The starting design was a nanobody modelled against EthD, a bacterial protein associated with the degradation of ethyl tert-butyl ether. It sat with its framework against a helical stretch of the target, while CDR3 reached across to a neighbouring strand and the loop leading into it. All structures and effects described here came from computation, and none from experiment.

Target sequence: MPMTLQVLYPTEGGTSFDYAYYTGKHMEIVTEHMSAHFDSVLVTRGLAGGPDTPPGFHAVATFTFADQAALDACLAAAGPAVGDIPNFYSGQPQMLIGEQIG

Starting nanobody: QVQLQESGGGLVQAGGSLRLSCAASERISSFDLMGWYRQAPGKEREFVATITSSGATNYADSVKGRFTISRDNAKNTVYLQMNSLKPEDTAVYYCAAWPFGSPRMLDYWGQGTQVTVSS

Predicted complex (target, then binder):
Amino acid sequence: MPMTLQVLYPTEGGTSFDYAYYTGKHMEIVTEHMSAHFDSVLVTRGLAGGPDTPPGFHAVATFTFADQAALDACLAAAGPAVGDIPNFYSGQPQMLIGEQIG
Amino acid sequence: QVQLQESGGGLVQAGGSLRLSCAASERISSFDLMGWYRQAPGKEREFVATITSSGATNYADSVKGRFTISRDNAKNTVYLQMNSLKPEDTAVYYCAAWPFGSPRMLDYWGQGTQVTVSS
Repeated sequence: MPMTLQVLYPTEGGTSFDYAYYTGKHMEIVTEHMSAHFDSVLVTRGLAGGPDTPPGFHAVATFTFADQAALDACLAAAGPAVGDIPNFYSGQPQMLIGEQIG
Repeated sequence: QVQLQESGGGLVQAGGSLRLSCAASERISSFDLMGWYRQAPGKEREFVATITSSGATNYADSVKGRFTISRDNAKNTVYLQMNSLKPEDTAVYYCAAWPFGSPRMLDYWGQGTQVTVSS
């Protein structure tokens, strides 16, 4: 059963986000330690939250996995990446584990 | 609210040892990943070591063979045994925890403990 992990970086609370660090060094860390376990990753920059609405998130990353075992292995290897988050984001990230339903 | 409290930091000569402890206010079996990170003045916070709820460990290359992470679920505590310390290990050490199985998987960090290694 295909699984997903989403990491969301809220703007709420006036948080800061360093996009250059994120797309550079952080993604190098993610690739080095986690890419053996996920099938794909898509990272997006928040542009808007609807009509006349600022984005609720600076960025969202979506990782895909073939099954639960791949997700579990990825999370076991995630320490370098999840601990790097304070180097580019001043708030608390939100994470969602999901399963593909569409 | 989960609270993490580090202890065991201090001043030590190069080649010496310290053992850091991280006490959690809730059962550490509920965290899928716990670990240690460090930050030297003027530098970014960096990964040191992590341990999963099943006991799997991961270490930064710079500390492999010198540092050992362990956990004691009965005492709600994660440890970092640091041997053969070098001046380059001088930093504030932070404990962190991630309950990936929670619907709102928020990260938790301690306030940090200072480790100073004199040459």

Residues were numbered sequentially along each chain, without an antibody scheme. In the binder's framework, Tyr37, Phe47 and Trp109 covered target Gly79, Pro80, Gly83 and Pro86, and Glu44 formed a salt bridge with target Lys25. In CDR3, Trp98 lay on target Val82 and Gly83, Phe100 on Leu75 and Met95, and Met105 along Met95, Leu96 and Ile97. Each round mutated the incumbent, meaning the best design up to that point.

Round 1 changed Trp98 to Leu and Met105 to Val, and predicted affinity fell sharply. The variant could not be placed reliably on the target. Both mutations shrank hydrophobic CDR3 side chains, one facing the helix and one the strand, so lost packing was a plausible cause, though their effects could not be separated.

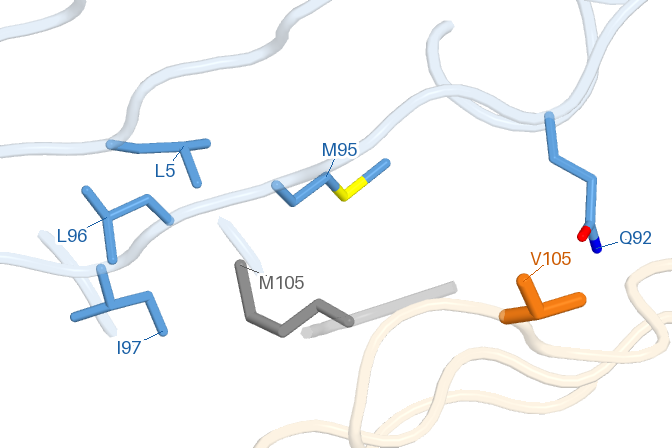
Met105 to Val, overlaid on the earlier pose, with the old side chain in gray, the new one in orange and target residues including Met95, Leu96 and Ile97 in blue. Dashes in these pictures mark polar contacts in a single prediction; the text goes by what most predictions agree on, which may be fewer bonds.

Round 2 paired Leu33 to Tyr in CDR1 with Arg104 to Leu in CDR3, and the variant was predicted to bind far worse. Leu33 had only grazed the target helix around Ala76 and Gly79, and Arg104 had no consistent partner. Tyrosine may have been too bulky so near the helix, but no dependable pose emerged to show this.

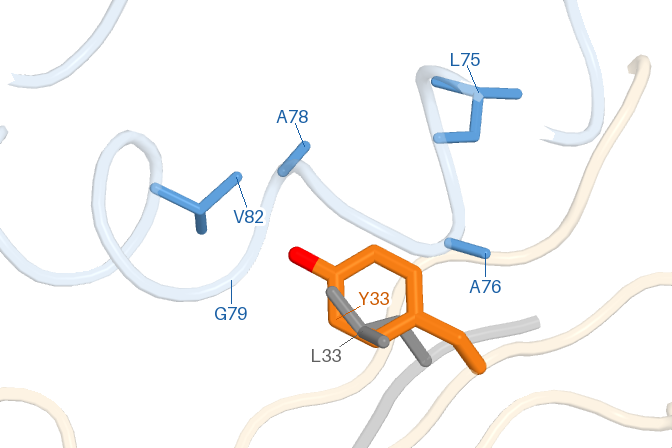
Leu33 to Tyr beside target Leu75, Ala76, Ala78, Gly79 and Val82.

In round 3, Pro103 to Leu and Met105 to Trp were predicted to destabilize the complex severely. Pro103 had made no lasting contact, whereas Met105 had lain along the target strand, where a large, rigid indole might not fit as a flexible chain did. The variant's placement was too uncertain to confirm that.

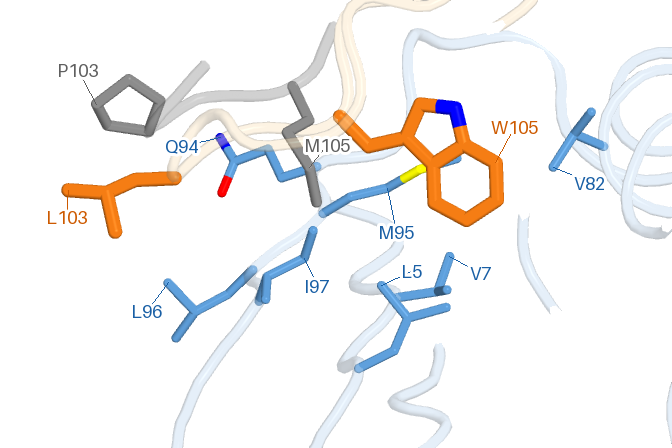
Met105 to Trp and Pro103 to Leu, overlaid on the earlier pose, near target Val82 and Gln94 through Ile97.

Round 4 changed Trp98 to Phe and Pro99 to Arg. Predicted affinity rose, and the variant became the incumbent. Phe98 kept the contacts with target Val82 and Gly83, while Arg99, like the proline, had no regular partner. The pose shifted, however: binder Thr50 met target Gly79, Arg104 reached target Pro10, and Asp61 came near the like-charged target Glu32. Binder Tyr37 and Phe47 stopped packing against Gly79, and Phe100 left target Leu75. Either the smaller ring or the removal of proline's backbone constraint could have let the nanobody reseat.

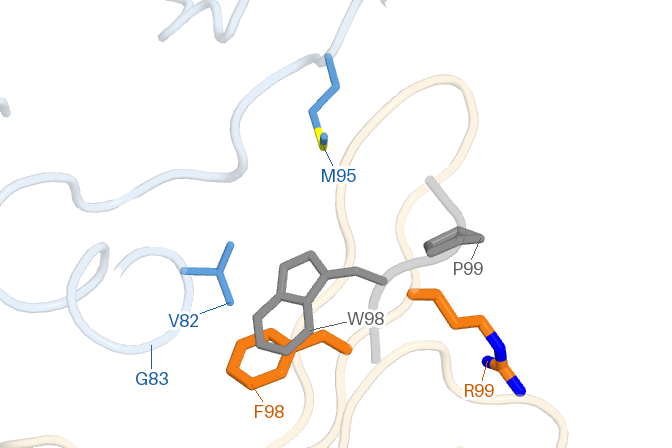
Trp98 to Phe and Pro99 to Arg with target Val82, Gly83 and Met95.

With Phe98 to Trp and Met105 to Phe in round 5, predicted affinity was much lower. Trp98 touched the same residues as Phe98. Phe105 inherited the site methionine held in the shifted pose, among target Val82, Ile85, Pro93 and Met95, along with its backbone hydrogen bond to Pro93. Binder Phe47 regained target Gly79, and Arg104 lost its packing against target Gln92. These modest changes did not explain so large a drop.

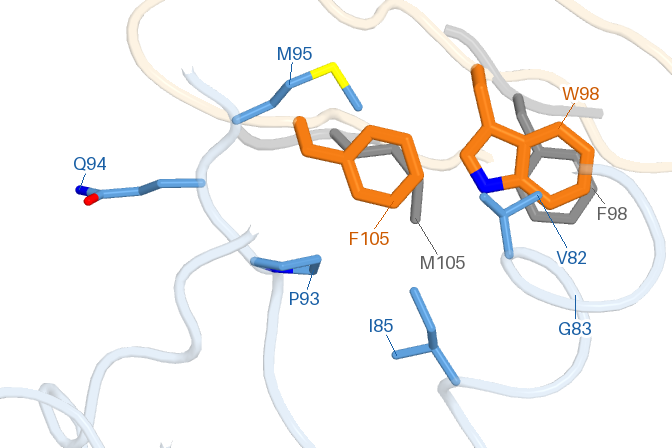
Met105 to Phe and Phe98 to Trp among target Val82, Gly83, Ile85, Pro93 and Met95.

Round 6 introduced Arg104 to Gly and Leu106 to His, giving a design predicted to bind worse. In the incumbent, Arg104 formed a salt bridge with target Glu12, hydrogen-bonded to the backbone of Gln92, and lay against Pro10, Gln92 and Gln94. Glycine left only glancing contacts. Binder position 106 merely brushed Gln92 with either side chain, so the arginine seemed the likelier loss.

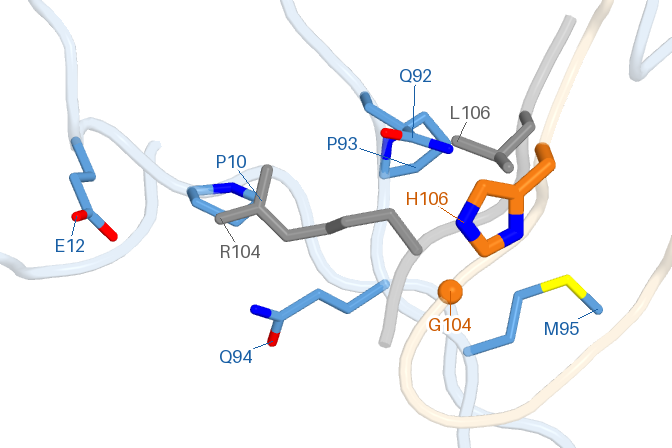
Arg104 to Gly and Leu106 to His near target Pro10, Glu12, Gln92 and Gln94.

In round 7, Arg104 to Ser and Met105 to Ile left predicted affinity about the same, and the incumbent stayed. Serine gave up the arginine's salt bridge and hydrogen bond. Ile105 held on to target Pro93 and Met95, including the backbone bond, but not Val82 or Ile85, and binder Phe100 regained target Leu75. The two mutations may have been individually neutral or may have offset each other.

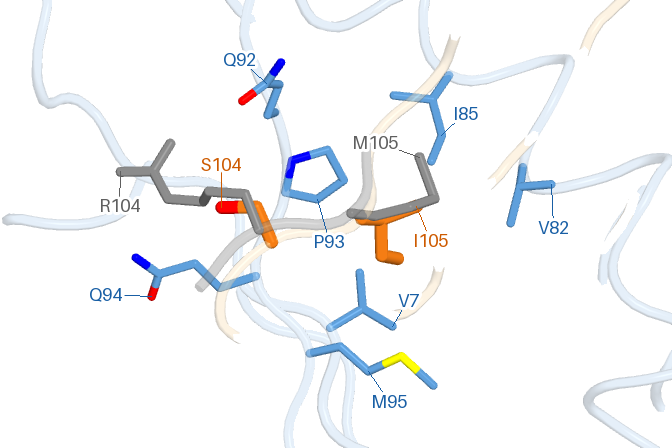
Met105 to Ile and Arg104 to Ser with target Val82, Ile85 and Gln92 through Met95.

Round 8 combined Thr50 to Ser in CDR2 with Pro103 to Gly in CDR3. The pair was predicted to stabilize the complex and was carried forward. Proline, which has no amide hydrogen to donate, had only skimmed target Gln94, while Gly103 made a backbone-to-backbone hydrogen bond with target Met95. Ser50 drew back from target Gly79 as binder Tyr37 and Phe47 settled onto it again. Met105 also reached target Val7, although Arg104 lost its salt bridge and some packing. The new bond and the closer framework fit could each have contributed.

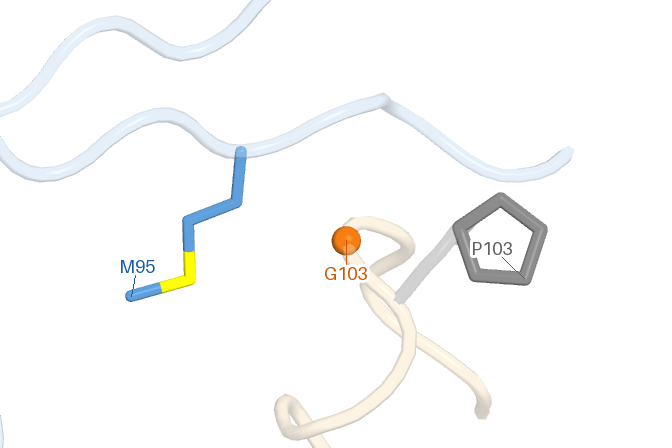
Pro103 to Gly beside target Met95.

Round 9 changed only Met105 to Leu, with no appreciable change in predicted affinity, so methionine was retained. Leucine preserved the backbone bond to target Pro93 and the contacts with Val82, Pro93 and Met95, losing only Val7. The site apparently accepted another aliphatic side chain of similar size.

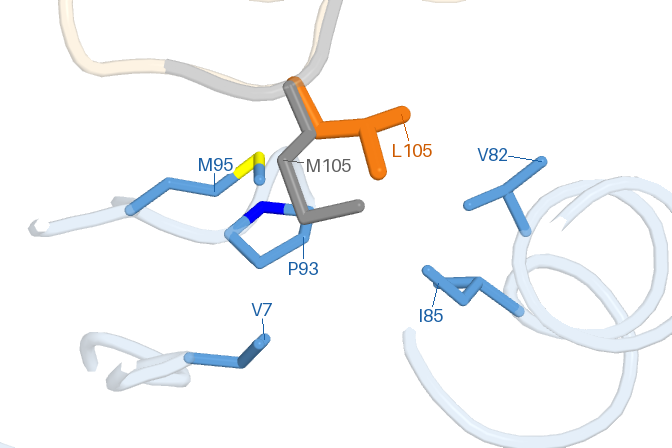
Met105 to Leu among target Val7, Val82, Ile85, Pro93 and Met95.

Round 10 took Phe98 to Trp and Arg104 to Pro, and predicted affinity fell. Trp98 still covered target Val82 and Gly83, but proline lost the arginine's hydrogen bond to the Gln92 backbone and most of its contact with Gln94. Binder Glu44 also parted from target Tyr21, and Met105 from target Val7. Either mutation could have been responsible.

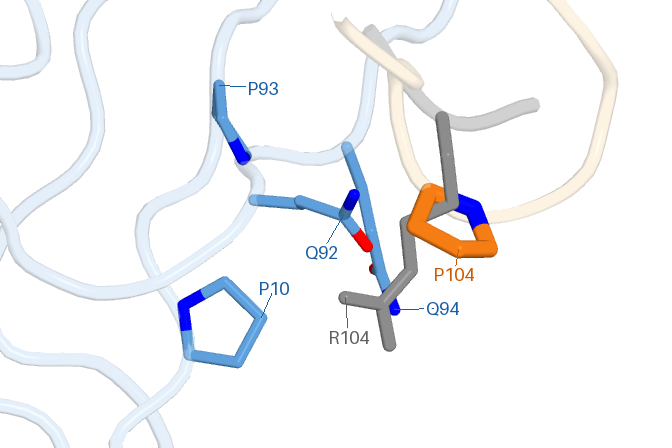
Arg104 to Pro near target Pro10, Gln92, Pro93 and Gln94.

In round 11, Met105 to Ile alone gave a design that was predicted to bind better and became the incumbent. Isoleucine kept target Val82 and Pro93, along with the backbone bond, and exchanged Val7 and Met95 for Ile85. Its branched, less flexible side chain may have suited the hydrophobic patch between helix and strand, and such branching near the backbone favors an extended conformation. The result hinted that serine at 104 had masked a gain in round 7, although the background differed.

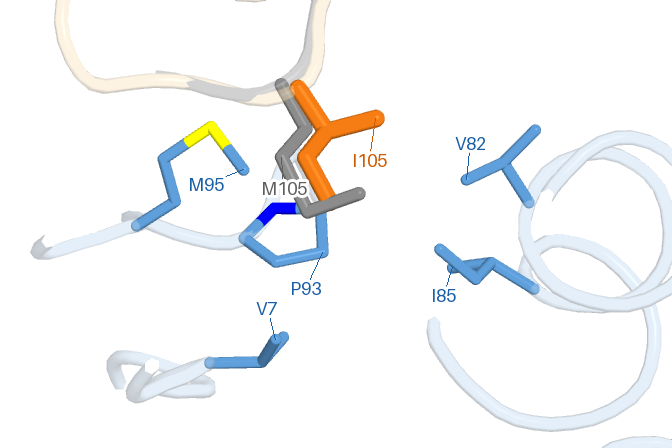
Met105 to Ile among target Val7, Val82, Ile85, Pro93 and Met95.

Leu33 to Met and Gly103 to Phe, in round 12, were predicted to destabilize the complex. Met33 rested on target Ala76 and Gly79, which leucine had scarcely reached, and Phe103 kept the backbone bond to target Met95. However, binder Ile105 came away from target Val82 and Ile85, suggesting that the added contact did not make up for a less well seated CDR3.

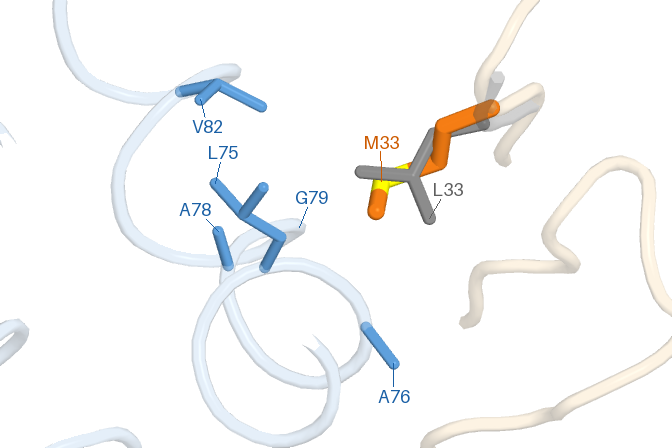
Leu33 to Met beside target Leu75, Ala76, Ala78, Gly79 and Val82.

Round 13 changed Thr52 to Met in CDR2 and Gly103 to Leu, and predicted affinity fell steeply. Met52 added target Leu75 to threonine's contact with Ala76, and binder Leu33 gained target Gly79. Meanwhile, Leu103 lost the backbone bond to target Met95, and Ile105 lost Val82 and Ile85. The CDR3 losses probably outweighed the extra coverage of the helix.

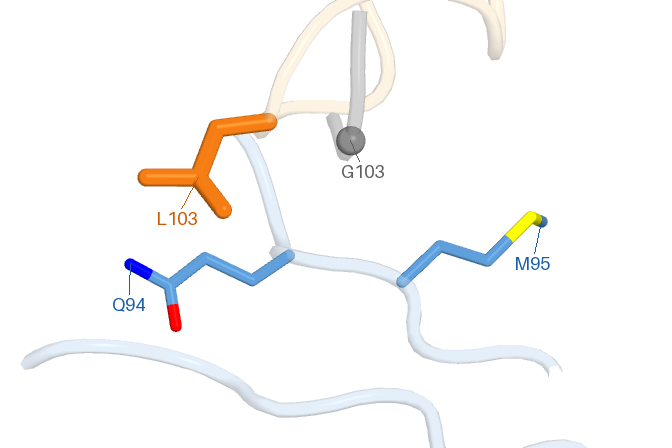
Gly103 to Leu beside target Gln94 and Met95.

Round 14 paired Thr52 to Tyr with Gly103 to Leu, and this variant too was predicted to bind far worse. Tyr52 reached target Leu75 as well as Ala76, but the bond from position 103 to target Met95 was again absent, and binder Ile105 lost target Ile85. The shared leucine was the natural suspect, though it was never tested alone and both rounds also enlarged position 52.

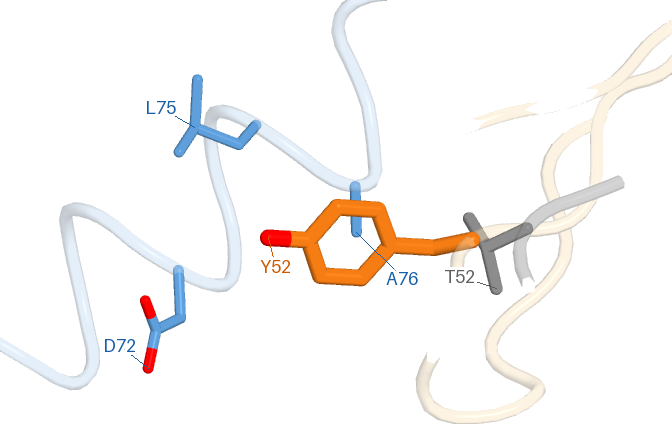
Thr52 to Tyr near target Asp72, Leu75 and Ala76.

With Arg104 to Pro as the sole mutation in round 15, predicted affinity was lower. In this incumbent, arginine had its salt bridge to target Glu12 again, together with the Gln92 backbone bond and packing against Gln92 and Gln94. Proline made only faint contact, and neighbouring Ile105 lost target Val82 and Ile85. The cost likely reflected both missing polar interactions and a constrained backbone.

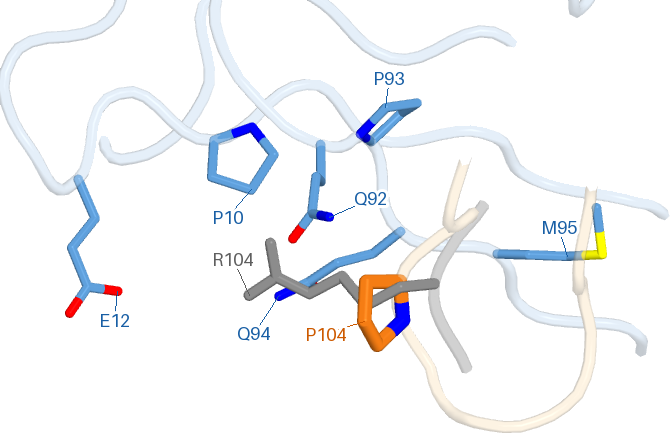
Arg104 to Pro with target Pro10, Glu12 and Gln92 through Met95.

Round 16 changed Gly103 to Ser, and the design was predicted to bind about as well as the incumbent, which stayed in place. The backbone bond to target Met95 survived, although binder Ile105 lost contact with target Ile85. A small side chain thus appeared tolerable at 103.

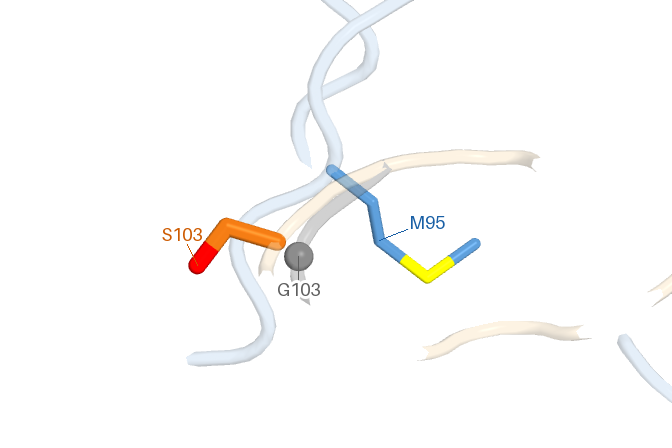
Gly103 to Ser beside target Met95.

In round 17, Phe98 to Trp and Leu106 to Tyr were predicted to destabilize the complex greatly. Both positions kept their target partners, Val82 and Gly83 for 98 and Gln92 for 106. Nearby, binder Phe100 lost Val82, and Ile105 lost both Val82 and Ile85. The larger rings may have propped CDR3 away from the helix.

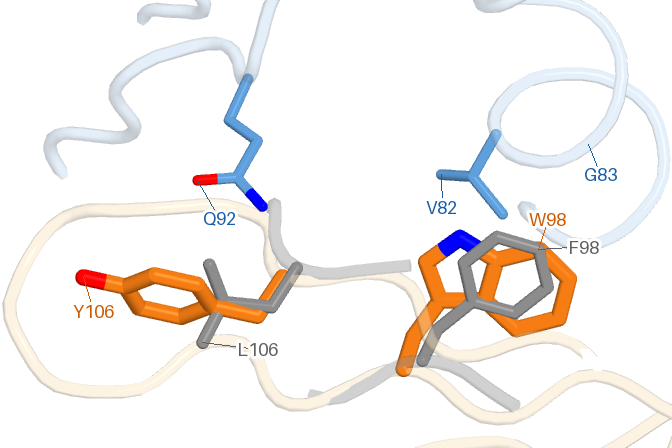
Phe98 to Trp and Leu106 to Tyr with target Val82, Gly83 and Gln92.

The best design overall was the one from round 11, which carried Thr50 to Ser, Trp98 to Phe, Pro99 to Arg, Pro103 to Gly and Met105 to Ile. Its interface was modelled with confidence, and its predicted affinity was far higher than that of the starting nanobody.

Final nanobody: QVQLQESGGGLVQAGGSLRLSCAASERISSFDLMGWYRQAPGKEREFVASITSSGATNYADSVKGRFTISRDNAKNTVYLQMNSLKPEDTAVYYCAAFRFGSGRILDYWGQGTQVTVSS

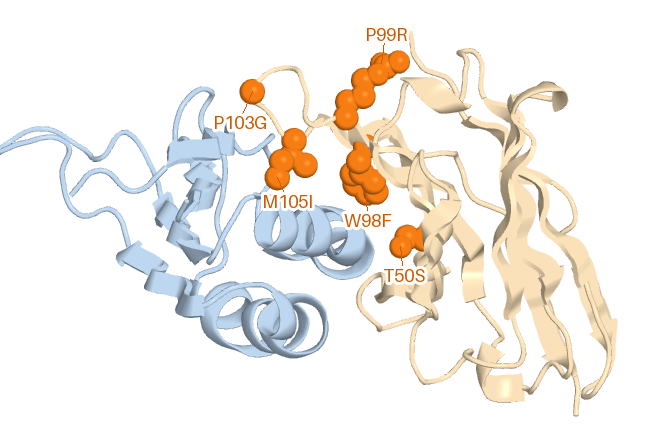
The whole final complex, with the target in pale blue, the binder in pale orange and side chains that differ from the start as orange spheres.

Against EthD, the predictions favored aromatic cover for the helix, where target Gly79 and Gly83 left room for rings to lie close. Binder Tyr37, Phe47, Phe98 and Trp109 supplied it, while Phe100 spanned target Val82 and Met95. They also favored a CDR3 held by backbone hydrogen bonds to target Pro93 and Met95, with glycine or serine at 103 and a medium-sized aliphatic residue at 105, isoleucine doing best. Arginine at 104 suited the polar patch of target Glu12, Gln92 and Gln94, although its salt bridge was not present in every improved design.

The predictions disfavored proline at 104 most directly. Every variant that restored tryptophan at 98, placed a large residue at 103 or an aromatic at 105, or replaced Leu33, Thr52 or Leu106 was also predicted to bind worse, as was the one combining Leu98 with Val105, though all of these were paired mutations. Extra contact near target Leu75 and Ala76 brought no predicted gain when Ile105 lost part of its hold on the helix.